Target, a bacterial DUF2147 domain-containing protein: MKNLILSLTILLSSLVVSANETNPKIYGYWLNNDSEILLIQTNNTFSRRYQSEVLAKGELIIGDNNISVLRTDTGEEYKLEYFLGEKTLVVKKPNSDEAWLFTKVGD

Starting nanobody (VHH): EVQLVESGGGLVQPGGSLTLSCAASGFNISDYRFAWYRQAPGKKRELVAFIVDPSMTTYMDSVKGRFTISRDNAKNSVYLQMNSLRAEDTAVYYCAAVSLVGLEVSWGQGTLVTVSS

Folding the sequences together gives this model.
């Protein structure tokens, strides 16, 4: 009983750390070429704005190479591929040549 | 009211240098982050450089090593030093103030840089 509880606790801690440790630099404020600000928060929510207008918002499931998106403003669901560099986030739809480039502008 | 005025654009030969200035008025720049954008005729606008402070700057790949963004909070100004200019750098350059409090970007009117023989 004691060993099973300890094993489950270690597993849960490992899952939480692994998920956040893999992509901790993805959280924060990102700026794209159209002067839109993308905020990705540590509770895995996001918003994208232009001037004072919210263009998109929702929830994310952030994997190693992909992001599953639920738009809570529209109900739309889709998956994106991403690459995360030092100050750069590139996002694209699967099987597409079009990519969106974001530059880190705040934590 | 946030106002940004770019200056220093002009005609320059390939391999030349130019310094762009962005003068801010109506606000103190100390709490803002700044970007330079550019837009060439028939092209999409692109983020060229970004600054929080002297130790935190970011550049698009094609300008790394040639362009330097800087700021002088005492003069309420932001600068873009452009060296080793190429024809591909010909564009209207815009200064932008980025507020993370209001999640807003404020723009200047732009200054034209032409790199031509």
């Amino acid at each position: 009983m004691k060993n099973l509880i300890l094993s489950l606790t270690i597993l849960l801690s490992s899952l939480v750390v692994s998920a956040n440790e893999t992509n901790p630099k993805i959280y924060g404020y990102w700026l794209n070429n159209d002067s839109e600000i993308l905020l990705i928060q540590t509770n895995n929510t996001f918003s994208r704005r232009y001037q004072s207008e919210v263009l998109a918002k929702g929830e994310l499931i952030i994997g190693d190479n992909n992001i599953s998106v639920l738009r809570t403003d529209t109900g739309e669901e889709y998956k994106l591929e991403y690459f995360l560099g030092e100050k750069t986030l590139v996002v694209k739809k699967p099987n597409s040549d079009e990519a969106w480039l974001f530059t880190k502008v705040g934590d | 009211e946030v106002q940004l005025v770019e200056s220093g654009g002009g005609l320059v030969q390939p391999g030349g240098s130019l310094t762009l200035s962005c003068a801010a008025s109506g606000f103190n720049i100390s709490d803002y982050r700044f970007a330079w954008y550019r837009q060439a005729p028939g092209k999409k606008r692109e983020l060229v450089a970004f600054i929080v402070d002297p130790s935190m700057t970011t550049y698009m790949d094609s300008v790394k090593g040639r362009f330097t963004i800087s700021r002088d909070n005492a003069k309420n100004s932001v600068y873009l030093q452009m060296n080793s200019l190429r024809a591909e750098d010909t564009a209207v350059y815009y200064c932008a103030a980025v507020s993370l409090v209001g999640l807003e970007v404020s723009w200047g009117q732009g200054t034209l840089v032409t790199v031509s023989s």

The site spans target strands that carry Y29, L31, S35, I37, R49, T103 and V105, along with loop residues including N33, Q51, S52 and K87. Numbering runs sequentially along each chain rather than by an antibody scheme, and both chains have a V105. All structures here are models, and the effects on binding are computed from them, not measured.

## Round 1: position 56

Q: What does M56->D do in the binder's CDR2?

A: It is predicted to bind better and becomes the running best. Methionine only grazes target K87, whereas aspartate forms a salt bridge with it, the likely source of the gain. Binder F50 also picks up contact with target L31.

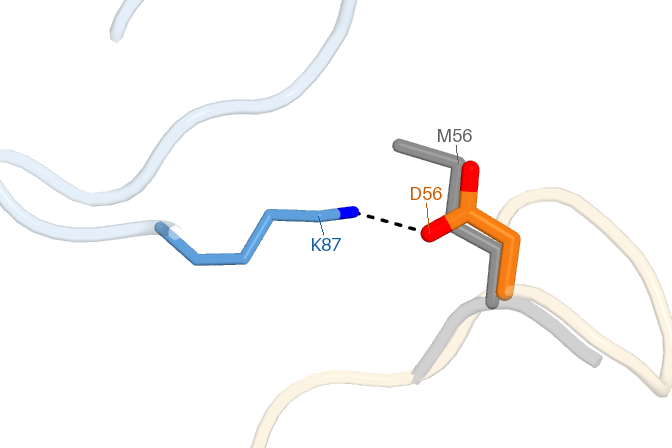
M56->D beside target K87, with the old side chain gray, the new one orange and target residues blue. Each close-up shows one of several predicted models, with close polar atoms joined by dashes; the text goes by what most predictions agree on, which may be fewer bonds.

## Round 2: position 100

Q: How does L100->W fare in CDR3?

A: It is predicted to bind far worse, so leucine stays. L100 rests against target Y29 and V105, while the tryptophan variant cannot be placed reliably. The indole may be too bulky for this hydrophobic patch.

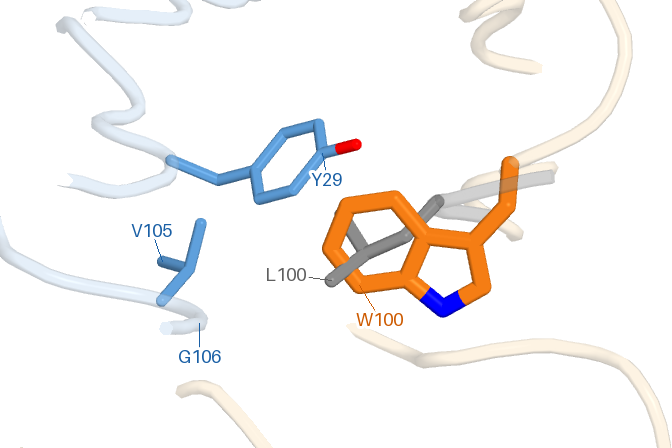
L100->W with target Y29, V105 and G106.

## Round 3: position 52

Q: What follows from V52->K in CDR2?

A: It outperforms the running best in silico and is carried forward. Valine brushes target V105, and lysine finds no lasting partner. Binder Y37 gains contact with target S35, while binder F50 and E104 lose their packing against target L31 and Q51, respectively. These contacts do not explain the gain.

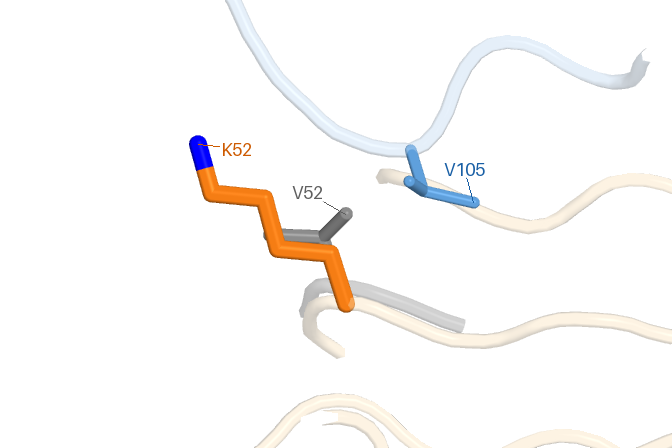
V52->K near target V105.

## Round 4: position 33

Q: What is the effect of R33->Y in CDR1?

A: Predicted binding is far weaker, and arginine is retained. R33 hydrogen-bonds to the backbone of target V105, a residue that tyrosine hardly reaches. Losing that bond probably outweighs the contacts gained elsewhere with target T103, K87 and Q51.

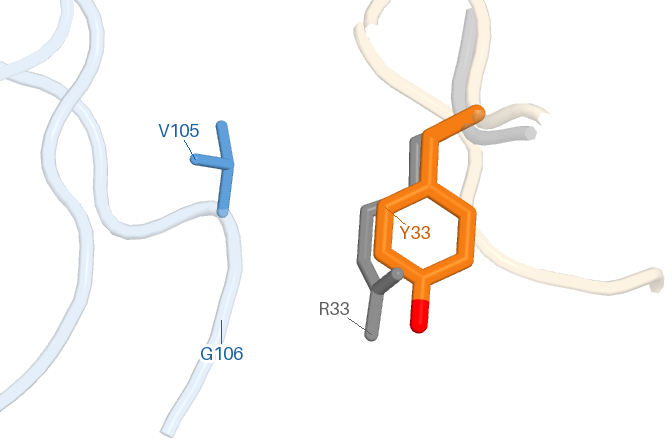
R33->Y with target V105 and G106.

## Round 5: position 99

Q: How does the design respond to S99->Y in CDR3?

A: It underperforms in silico by a wide margin and is set aside. Serine lightly touches target I37; tyrosine holds no consistent contact, although binder R33 gains packing against target V105. The contacts leave the drop unexplained, but a large ring might disturb the shape of CDR3.

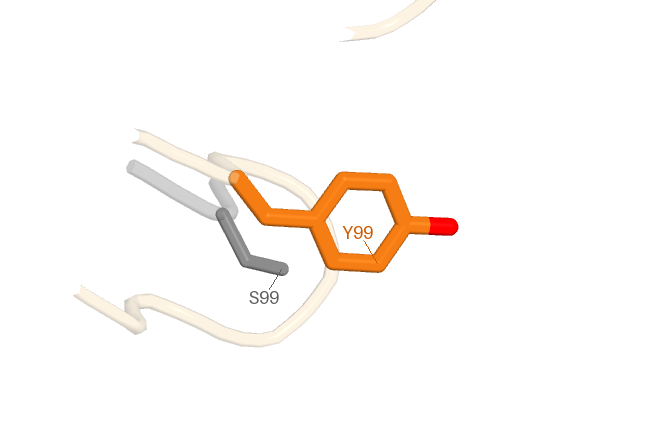
S99->Y, with no target residue close enough to draw.

## Round 6: position 56

Q: What happens when D56->N removes a charge from CDR2?

A: Predicted binding is about the same, and aspartate stays. The salt bridge to target K87 becomes a hydrogen bond. New contacts may compensate: binder K44 forms a salt bridge with target E98, binder L103 makes a backbone hydrogen bond with target S52, and binder E104 meets target Q51.

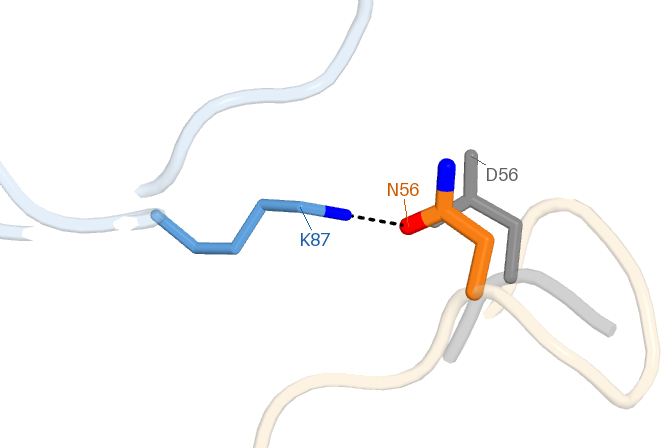
D56->N beside target K87.

## Round 7: positions 99 and 103

Q: What does the CDR3 pair S99->H/L103->Q do?

A: The variant is predicted to bind far worse, and neither substitution is kept. Beforehand, S99 skims target I37 and L103 lies against target Y29 and R49; afterward, the model offers no trustworthy binding arrangement. Added bulk at 99, added polarity at 103 or both could be responsible.

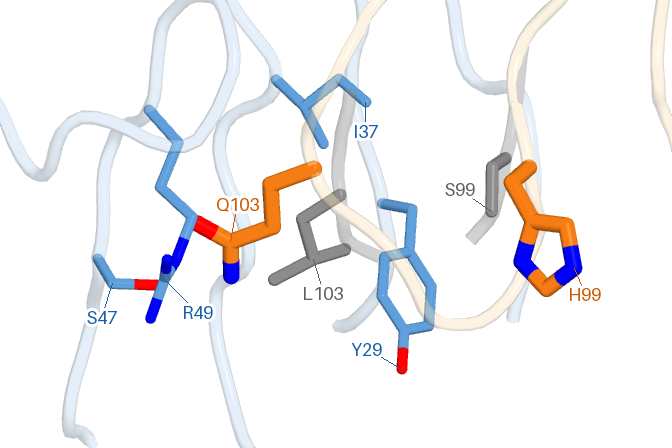
S99->H/L103->Q laid onto the earlier design's pose, with target Y29, I37, S47 and R49.

## Round 8: position 104

Q: How does the charge reversal E104->R play out in CDR3?

A: It is predicted to bind more tightly and becomes the running best. Glutamate has only glancing contact with target I37, Q51 and S52. R104 lies along Q51 and hydrogen-bonds to its backbone, while the backbones of binder G102 and L103 gain hydrogen bonds to target S52. A closer fit to this loop plausibly accounts for the improvement.

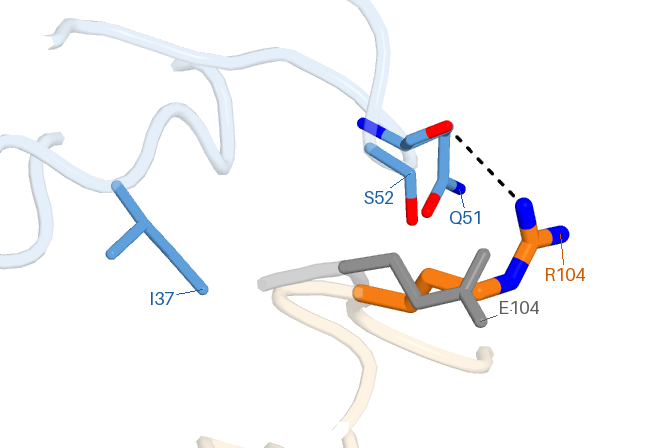
E104->R with target I37, Q51 and S52.

## Round 9: position 102

Q: What comes of G102->S in CDR3?

A: It performs about equally in silico, so glycine stays in the running best. The backbone hydrogen bond to target S52 gives way to a faint contact. New packing of binder R33 against target V105, and of binder Y37 against target S35, may offset this.

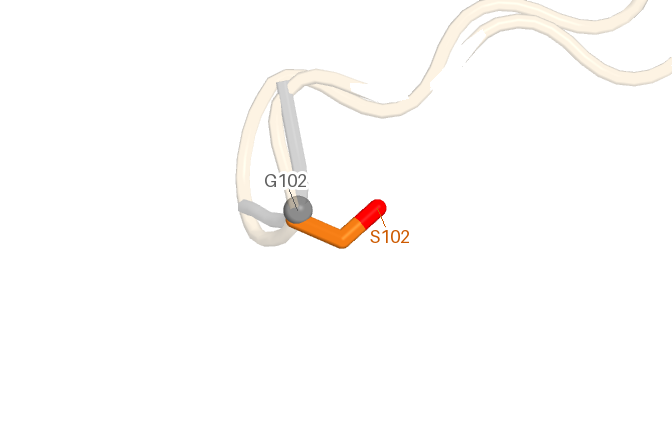
G102->S, with no target residue within drawing range.

## Round 10: position 55

Q: How does S55->D in CDR2 compare?

A: Predicted binding is essentially unchanged, and the substitution is not kept. Neither residue engages the target steadily, which may be why the added charge matters little. Binder R104 loses its hydrogen bond to the backbone of target Q51 at no evident cost.

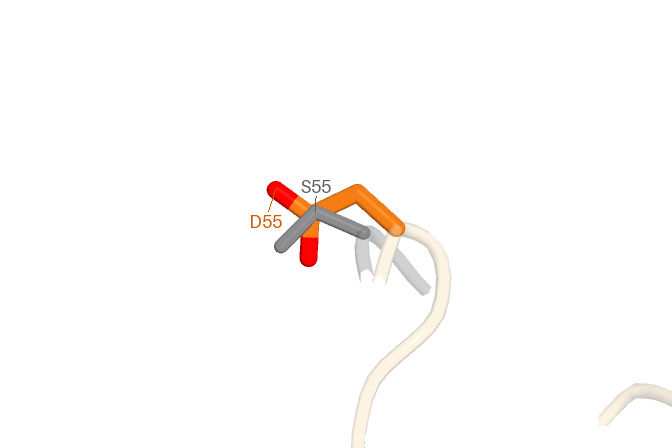
S55->D, with no target residue near enough to show.

## Round 11: position 50

Q: What does F50->N do in CDR2?

A: It is predicted to bind more weakly, so phenylalanine remains. The ring sits against target V105, while the smaller, polar asparagine only skims target T103 and V105. Lost hydrophobic contact is the likely cost, despite new packing by binder R33, Y37 and T58.

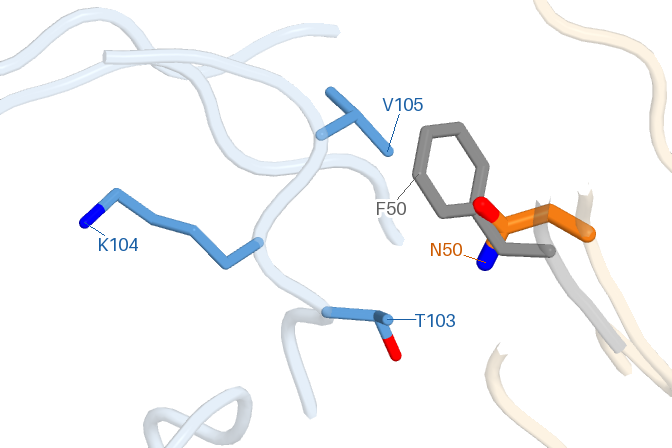
F50->N with target T103, K104 and V105.

## Round 12: position 100

Q: How does the isomer swap L100->I fare in CDR3?

A: It underperforms in silico and is dropped. Isoleucine still meets target Y29 and V105, and binder Y37 gains contact with target S35. However, binder L103 leaves target I37, and binder R104 loses its bond to the target Q51 backbone. Branching closer to the main chain may shift the neighboring CDR3 residues.

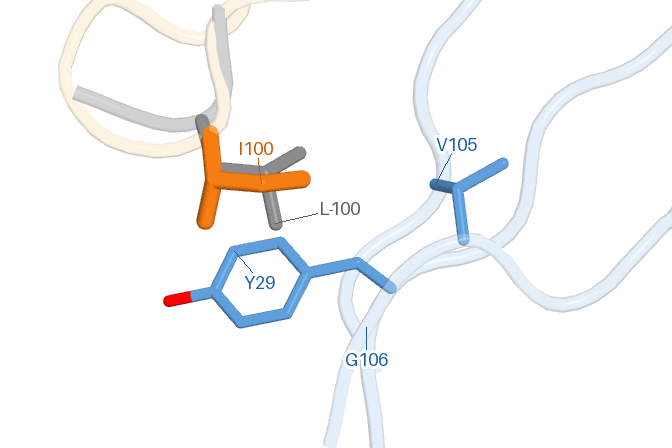
L100->I with target Y29, V105 and G106.

## Round 13: position 105

Q: What follows from V105->M in the binder's CDR3?

A: It is predicted to bind far more weakly, and valine stays. Valine nestles against target S35, and its backbone hydrogen-bonds to target Q51. The methionine variant has no dependable placement, so crowding by its longer side chain is only a possible explanation.

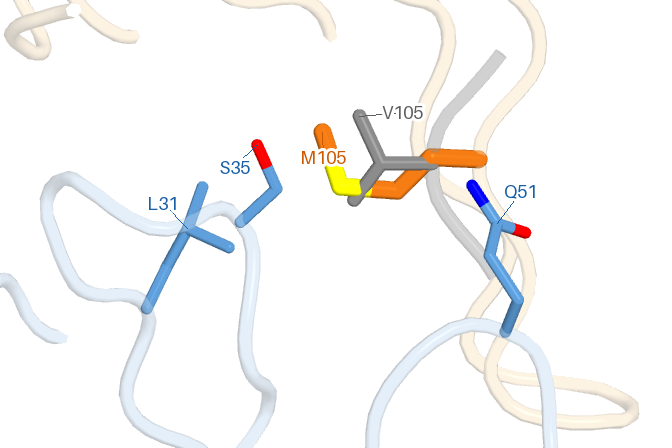
Binder V105->M with target L31, S35 and Q51.

## Round 14: positions 58 and 102

Q: What is the effect of T58->S/G102->E, spanning CDR2 and CDR3?

A: The variant is predicted to bind better, and both substitutions are carried forward. T58 leans on target T103, whereas serine only brushes target T103 and K87. E102 preserves glycine's backbone hydrogen bond to target S52, and binder Y37 gains contact with target S35. The contacts give no clear cause, and neither substitution can be credited alone.

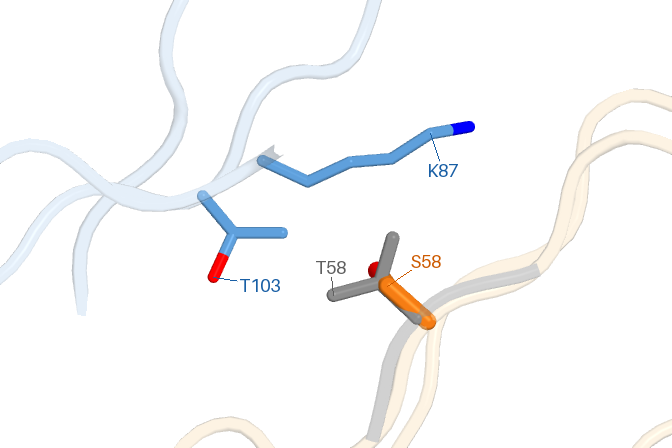
T58->S with target K87 and T103.

## Round 15: positions 34 and 53

Q: What comes of F34->L/D53->N, in CDR1 and CDR2?

A: It roughly matches the running best in silico, and neither substitution is adopted. Both positions lack sustained target contact before and after, which fits the neutral result.

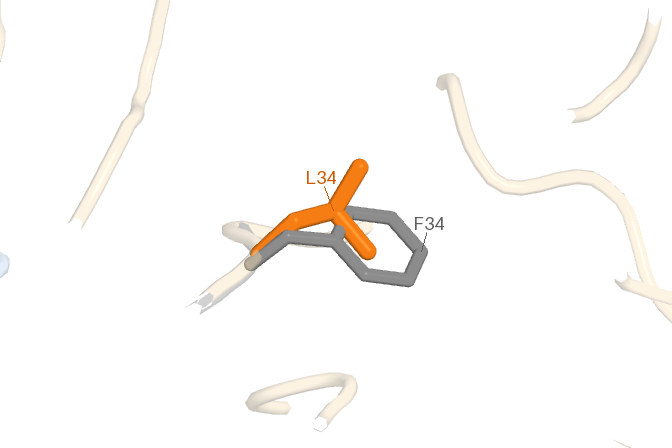
F34->L, with no target residue close enough to draw.

## Round 16: position 50

Q: How does the design respond to F50->L in CDR2?

A: It is predicted to bind about as well, and phenylalanine is retained. Leucine preserves the contact with target V105, and the backbone of binder T57 gains a hydrogen bond to target K87. Taken with the asparagine result, this suggests that hydrophobicity matters more here than an aromatic ring.

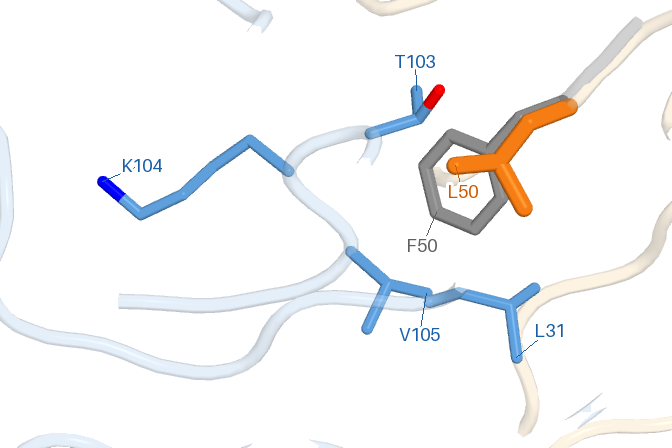
F50->L with target L31, T103, K104 and V105.

## The overall best

The best design carries V52->K/M56->D/T58->S/G102->E/E104->R. It is predicted to bind far better than the start, and its interface is modelled with confidence.

Its sequence: EVQLVESGGGLVQPGGSLTLSCAASGFNISDYRFAWYRQAPGKKRELVAFIKDPSDTSYMDSVKGRFTISRDNAKNSVYLQMNSLRAEDTAVYYCAAVSLVELRVSWGQGTLVTVSS

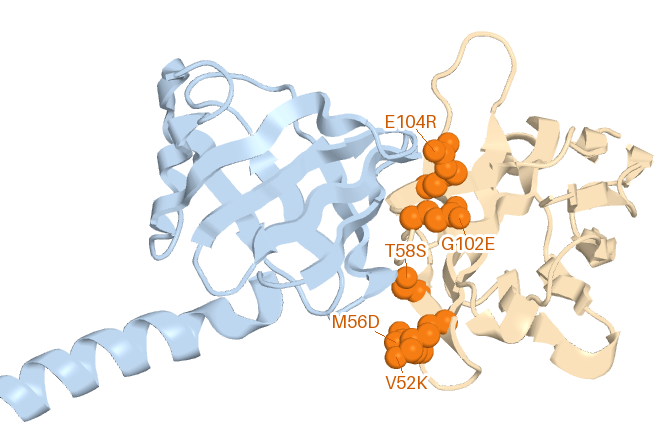
The final complex, with the target pale blue, the binder pale orange and side chains that differ from the start as orange spheres.

## What this target wants

The predictions favor hydrophobic side chains of the right shape over the target's strands. Binder L100 covers target Y29 and V105, binder L103 lies across target Y29, I37 and R49, and binder V105 meets target S35. Either phenylalanine or leucine at binder position 50 suits target V105. Framework residues Y37, R45, L47 and W107 add contacts around target L31 to S35, though no round varies them.

Around this core, the predictions favor binder R33 bonding to the target V105 backbone, and aspartate or asparagine at 56 facing target K87. Binder R104 and the neighboring CDR3 backbone hold the target's Q51 and S52 loop. Binder K52 and the S58/E102 pair also help in silico, for unclear reasons.

The predictions argue against tyrosine at binder positions 33 or 99, asparagine at 50, tryptophan or isoleucine at 100, methionine at 105, and histidine at 99 combined with glutamine at 103.